The target is a DUF7296 domain-containing protein from Pseudonocardiaceae.

Target sequence: MKFYEFRQTNTGGRFVFDRARGITKHVVIEATSAEEANRRASEIGLNFDDADTCCGERWQLAEDFDGCGGYDVPTVEDGSTPAEELVPEVGYLELEGPHVYVHHANGVIAGYADPGPTA

Starting binder sequence: SLDVEKYAEMIVEVIKEGGPEVKEKARAILKEAALEAKKEGELNEIYLIKPRVGDLLKKVAAEIESKEAKKAIHKAYRQMLYEIDEVVGEVQ

In silico complex, binder last:
Amino acid sequence: MKFYEFRQTNTGGRFVFDRARGITKHVVIEATSAEEANRRASEIGLNFDDADTCCGERWQLAEDFDGCGGYDVPTVEDGSTPAEELVPEVGYLELEGPHVYVHHANGVIAGYADPGPTA
Amino acid sequence: SLDVEKYAEMIVEVIKEGGPEVKEKARAILKEAALEAKKEGELNEIYLIKPRVGDLLKKVAAEIESKEAKKAIHKAYRQMLYEIDEVVGEVQ
């Protein structure tokens, strides 16, 4: 099992958030392969056909490079930051709630980087 | 039209070399490519670089025995994917 990050870009000048489905800036999916992670991402609601000419594709498909795709723990920022250690950036995203959702293989969705009530 | 192969090969060489500046070097190449594409009126051609770099890097990774080196290449590729969107935004 590995963790695959799906980082949302600002396609169309906005970010898509869905607390009930666990969609936010960073979506991390625990899966046996990149192919499974992509399938689960689509089932969750990540639209890989959502793109425009100004800002590109909202979501990037995961891939395995000779069995070395994904990470052993939930990470974001291309593996640089453990999901639970991300410091949320207040203001820019204008997001209420977690900036990271981790979708575990057992169906549990864990939220992290929740800025909460701040000034 | 944009010379996709040229820029893809340049990015692949930067990622193979690696190092602490791999993200910034790849971004500089992407910005050069975006400016070329915009000059010719087809900025969206820059997105053709993405699958080509991926294909080339999969071949590179298959020739490498080091697991850590494969992971570094994969990480740099993922970073490049997200940098391309930022570069497009900067060039528009």

All structures and outcomes described here are computed predictions, not experimental measurements.

## Design 1

For K39R/Y47F/H74F, the predicted binding verdict is neutral, and the starting design remains the running best. Binder Phe74 keeps the histidine's packing against target Glu63, Phe65 and Gly69 but loses its hydrogen bond to the Glu63 backbone. Binder Phe47 trades the tyrosine's hydrogen bond and packing at target Gly56 for contact with Cys55. Neither residue at position 39 steadily engages the target.

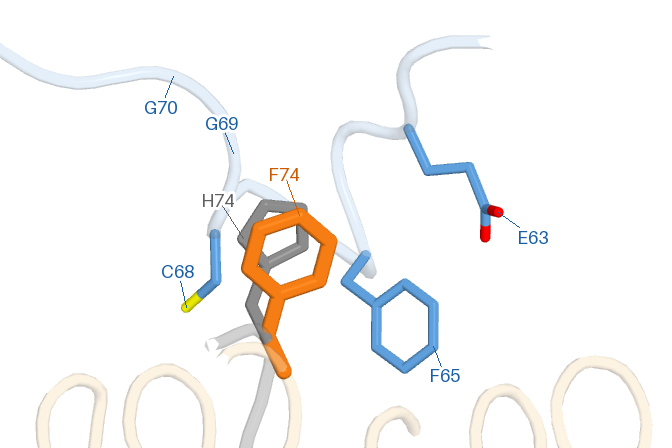
H74F beside target Glu63, Phe65 and Gly69, with the old side chain gray, the new one orange and target residues blue. Here and below, any dashes link polar atoms that lie close in one sampled model; the text goes by what most predictions agree on, which may be fewer bonds.

## Design 2

With Y47T/A61R/K70E, binding is expected to decrease sharply relative to the running best. No reliable bound arrangement emerges. Binder Lys70 normally forms a salt bridge with target Asp66, so glutamate may turn attraction into repulsion, although the other mutations could also be responsible.

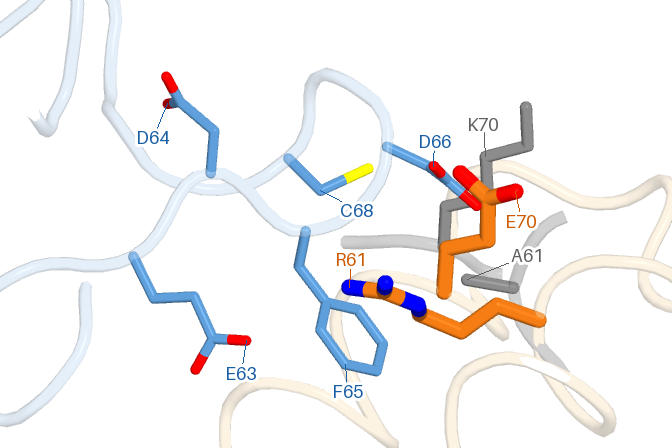
K70E and A61R near target Phe65, Asp66 and Cys68.

## Design 3

In the K58V/R78Y/Q92M variant, the binder's predicted hold is far weaker, and its placement is uncertain. Binder Arg78 ordinarily pairs with target Glu63 and hydrogen-bonds to the backbone of Glu5 and Leu61. Uncharged tyrosine is unlikely to reproduce that network, but its effect is not isolated.

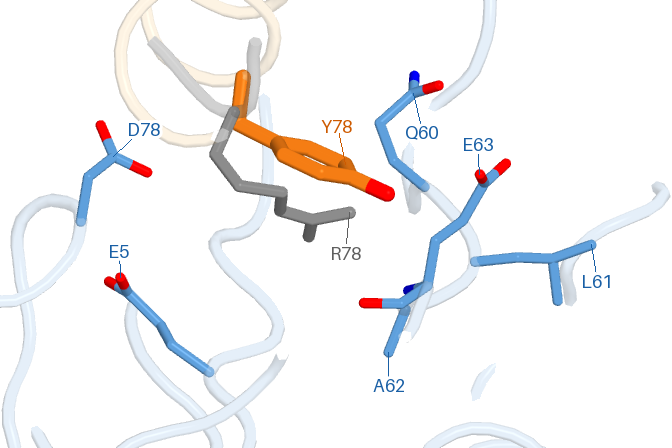
R78Y near target Glu5, Leu61 and Glu63.

## Design 4

If Y47F/A61I/H74F is engineered into the binder, the target is predicted to find it a much tighter partner. All three mutations carry forward. Where binder Ala61 only grazes the target, Ile61 reaches target Phe65 and Cys68. Binder Phe74 covers the same pair along with Glu63 and Gly69, while binder Phe47 rests on target Cys55 and Gly56.

Design 1 contains both phenylalanines without a gain, which suggests that isoleucine completes a hydrophobic cluster around target Phe65. That comparison is imperfect because design 1 also carries K39R.

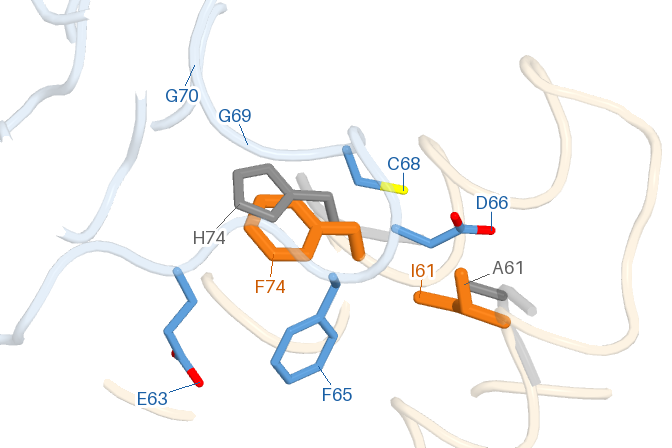
H74F and A61I beside target Glu63, Phe65 and Cys68.

## Design 5

For K70Y/K75H/R78F, the computed result is a large loss of binding relative to the running best. The complex cannot be modelled reliably. Removing the salt bridges from binder Lys70 and Arg78 to target Asp66 and Glu63 plausibly leaves this acidic loop poorly matched.

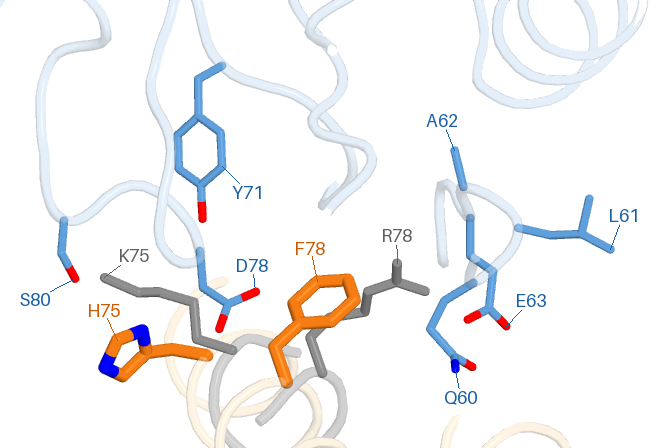
R78F and K75H near target Leu61, Glu63 and Asp78, with the variant overlaid on the earlier design's pose.

## Design 6

For F47M/K50Y/K71L, the predicted verdict is strongly unfavorable. The binder shifts, and its Met47 extends to target Thr9 and Gln60. However, binder Lys50's salt bridge to target Glu57 disappears, as do binder Lys71's hydrogen bonds to the target backbone at Cys68 and Gly70. The added packing apparently cannot replace these polar links.

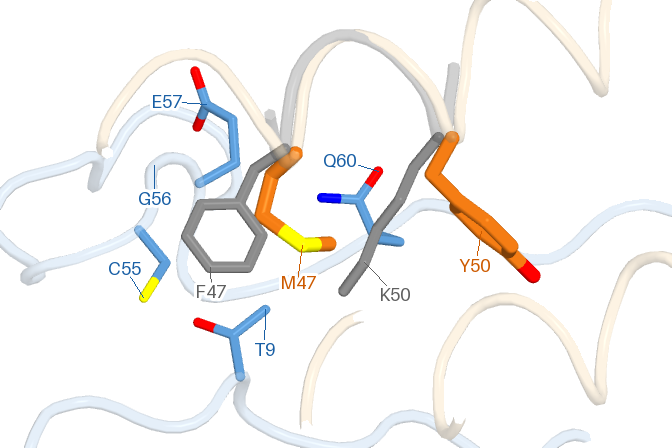
F47M and K50Y near target Cys55, Glu57 and Gln60, with the old binder overlaid on the new pose.

## Design 7

Once R78K is introduced, binding is expected to fall far below that of the running best. No dependable complex is found, even though the positive charge is retained. Arginine's longer reach and branched guanidinium group probably let it engage both target Glu63 and the Leu61 backbone in a way lysine cannot.

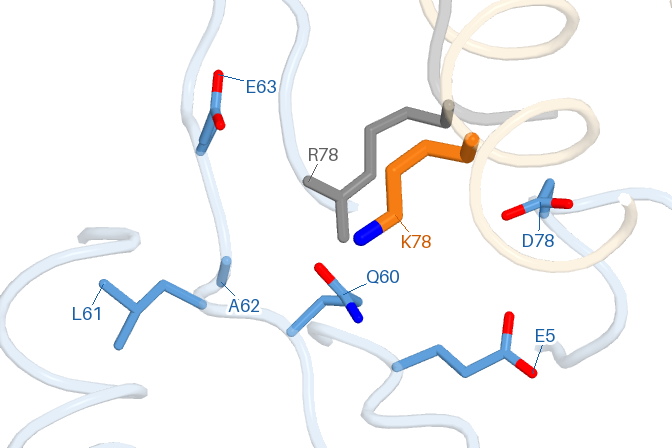
R78K near target Leu61 and Glu63.

## Design 8

In the A62T/K75H/R78K variant, the modelled hold on the target is much weaker. The binder has no well-defined placement. Before mutation, its Ala62 only brushes target Asp66, and its Lys75 lies against target Asp78. R78K alone produces a large loss, so little can be inferred about the other two mutations.

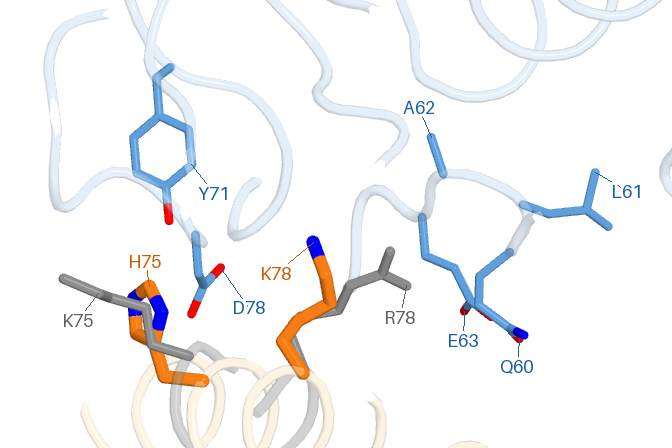
R78K and K75H near target Leu61, Glu63 and Asp78.

## Design 9

With F74N/Y77V/Q79Y built in, the binder is predicted to be a far looser partner. Its new contacts cannot be assigned reliably. Binder Phe74 and Tyr77 normally lie against target Glu63 and Phe65, so replacing both rings with smaller side chains probably strips away central packing.

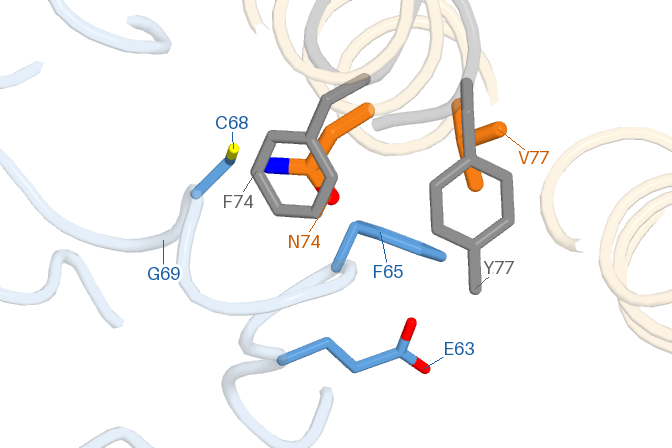
F74N and Y77V beside target Glu63 and Phe65.

## Design 10

When I61M is examined, the result is a predicted loss of binding relative to the running best. Binder Met61 still meets target Phe65 but no longer packs against Cys68, and binder Phe74 loses its contact with target Glu63. Branched isoleucine seems to fit here better than flexible methionine, although both are hydrophobic.

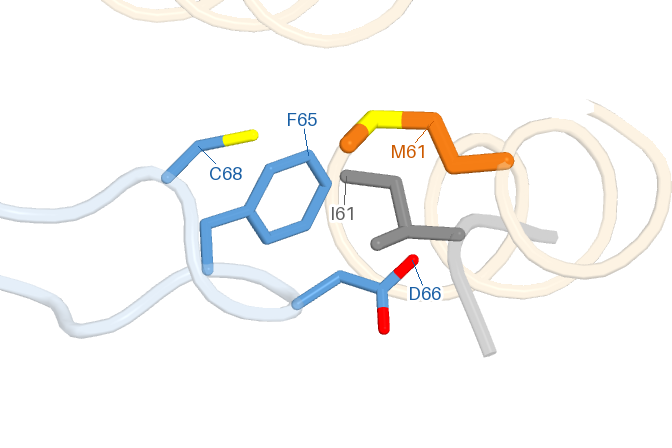
I61M beside target Phe65, Asp66 and Cys68.

## Design 11

For K58P/F74L/D85F, the computed binding verdict is strongly unfavorable. No trustworthy arrangement is obtained. Proline may distort binder helix 3 where Lys58 meets target Phe65, leucine offers less surface than binder Phe74, and a ring at position 85 may crowd the target. These effects cannot be separated.

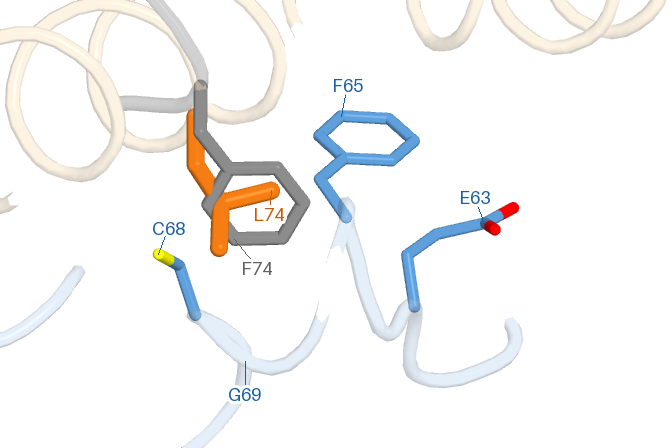
F74L beside target Glu63, Phe65 and Cys68.

## Design 12

With the reversion F47Y, binding is expected to decrease relative to the running best. Binder Tyr47 keeps contact with target Gly56 but loses Cys55. The residues differ only by a hydroxyl, so the less polar ring appears better suited to this stretch of loop.

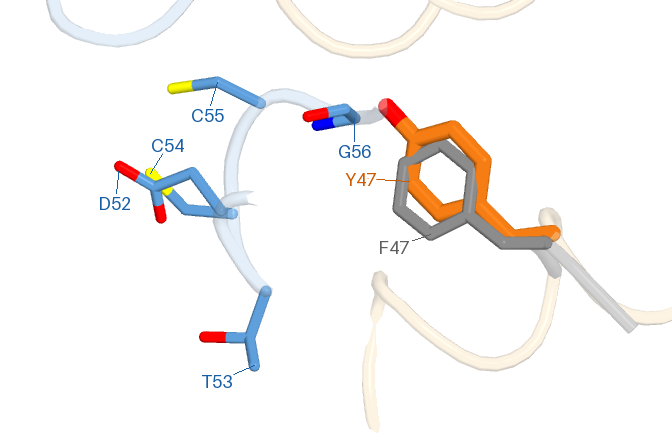
F47Y beside target Cys55 and Gly56.

## Design 13

In the F74V variant, the binder's predicted hold is weaker. Its Val74 retains target Phe65 and Cys68 but falls short of Glu63 and Gly69, and neighboring binder residues Ile61 and Tyr77 also lose some packing. A broad ring probably spans this patch better than a small aliphatic group.

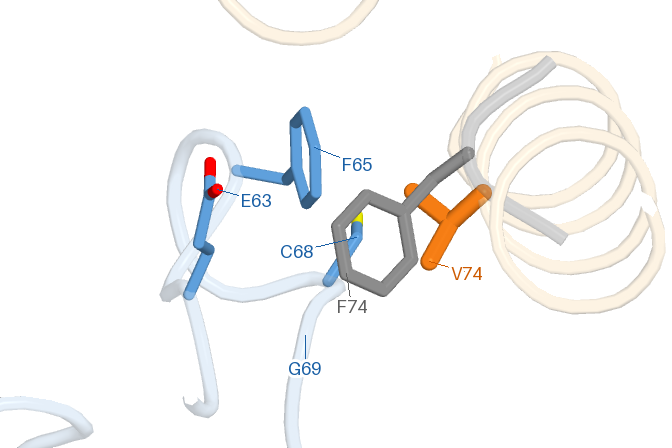
F74V beside target Glu63, Phe65, Cys68 and Gly69.

## Design 14

If N44H/K75I/L81Q is introduced, the target is expected to find the binder a much looser partner. Binder Gln81 gains packing against target Gln60, but binder Ile75 scarcely reaches target Asp78, and position 44 stays peripheral. Elsewhere, the salt bridge from binder Lys50 to target Glu57 is lost, with some packing by binder Ile61 and Phe74. These indirect changes may contribute, but cannot be traced to one mutation.

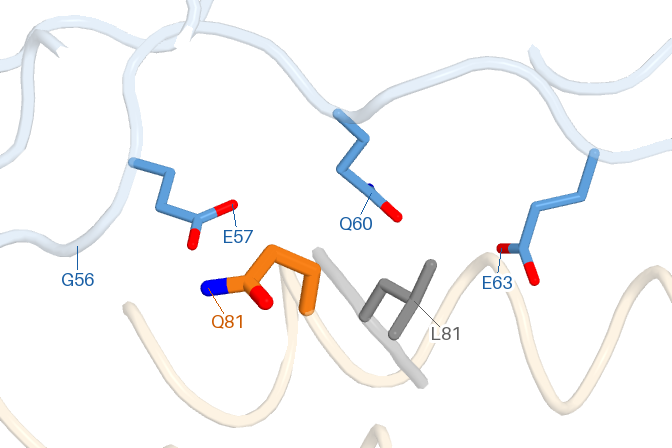
L81Q near target Glu57, Gln60 and Glu63.

## Design 15

For L57V, the computed result is a gain in binding over the running best, and the mutation carries forward. Binder Leu57 only skims target Phe65, whereas Val57 packs against it. The shorter side chain may let helix 3 settle more closely, consistent with new contacts from binder Lys50 and Asp85 to target Glu57.

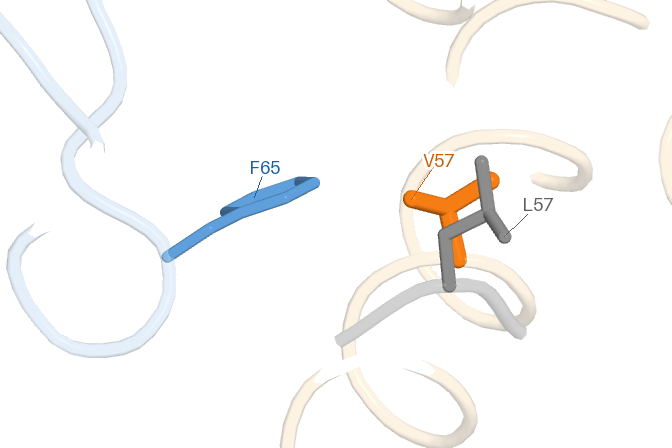
L57V beside target Phe65.

## Design 16

For D85N, the predicted verdict is neutral, and the running best keeps Asp85. Asparagine removes a negative charge close to target Glu57 and hydrogen-bonds to target Thr9. It also gives up the aspartate's hydrogen bonds to target Gln60 and the Glu57 backbone, so benefits and costs may cancel.

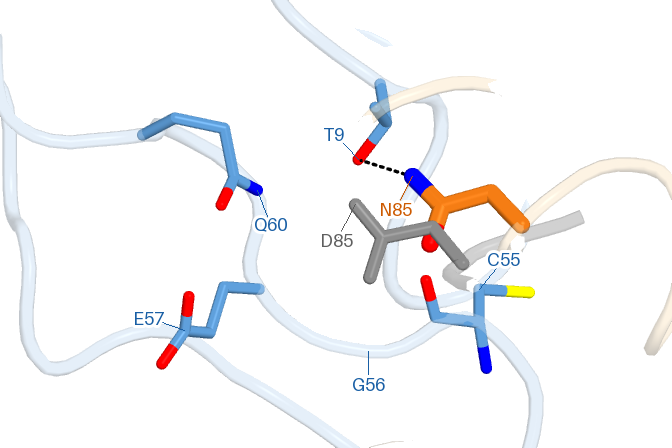
D85N near target Thr9, Glu57 and Gln60.

## Design 17

With K58E/F74L/Y77F, binding is expected to drop steeply relative to the running best. The binder shifts, leaving its Leu74 and Phe77 packed only against target Phe65. Target Glu63 loses both its hydrogen bond from binder Tyr77 and its salt bridge with binder Arg78. Binder Glu58 may also be repelled by the acidic loop, though no mutation's share is established.

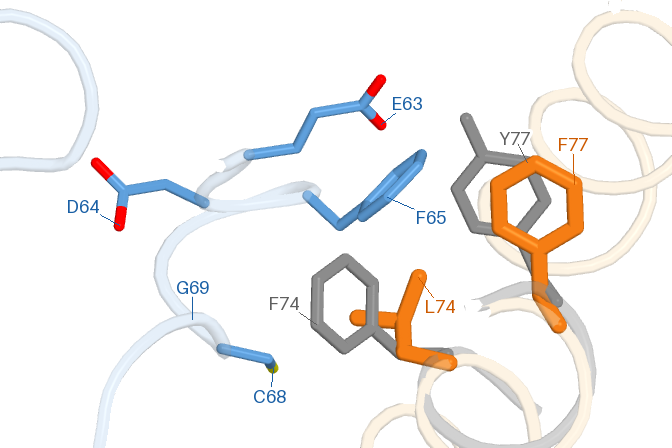
F74L and Y77F beside target Glu63, Phe65 and Cys68.

## Overall best and target preferences

The best design is design 15, which carries Y47F/L57V/A61I/H74F and is predicted to bind far better than the start.

Final binder sequence: SLDVEKYAEMIVEVIKEGGPEVKEKARAILKEAALEAKKEGELNEIFLIKPRVGDLVKKVIAEIESKEAKKAIFKAYRQMLYEIDEVVGEVQ

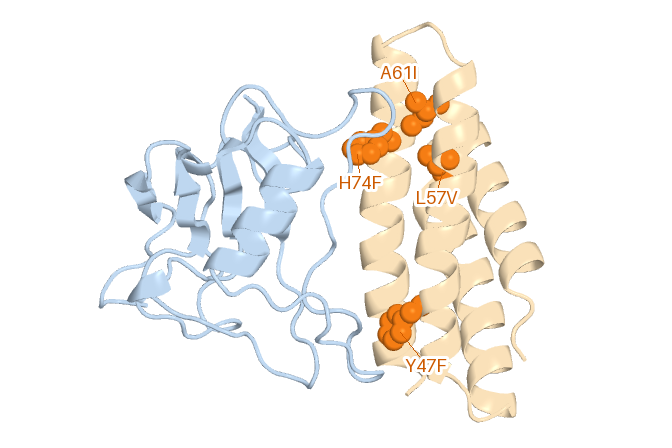
The final complex, with the target pale blue, the binder pale orange and side chains that differ from the start as orange spheres.

The predictions favor a closely fitted hydrophobic cluster, presented by binder helices 3 and 4, around target Phe65 and Cys68. Shape appears to matter: valine is preferred to leucine at binder position 57, isoleucine to methionine at 61, and phenylalanine to valine at 74. Near target Gly56, binder position 47 favors phenylalanine over tyrosine.

Around this cluster, the predictions favor polar partners for the target's acidic loops. The clearest requirement is binder Arg78, which engages target Glu63 and the Leu61 backbone and which even lysine fails to replace. Binder Lys50, Lys70 and Tyr77 pair with target Glu57, Asp66 and Glu63, respectively, and binder Lys71 bonds to the target backbone. These four seem worth keeping, although they are changed only in combinations. Binder position 85 accepts aspartate or asparagine. The changes to avoid, by these predictions, are replacing Arg78, shrinking the ring at 74 and, less certainly, exchanging interface lysines for acidic or hydrophobic residues.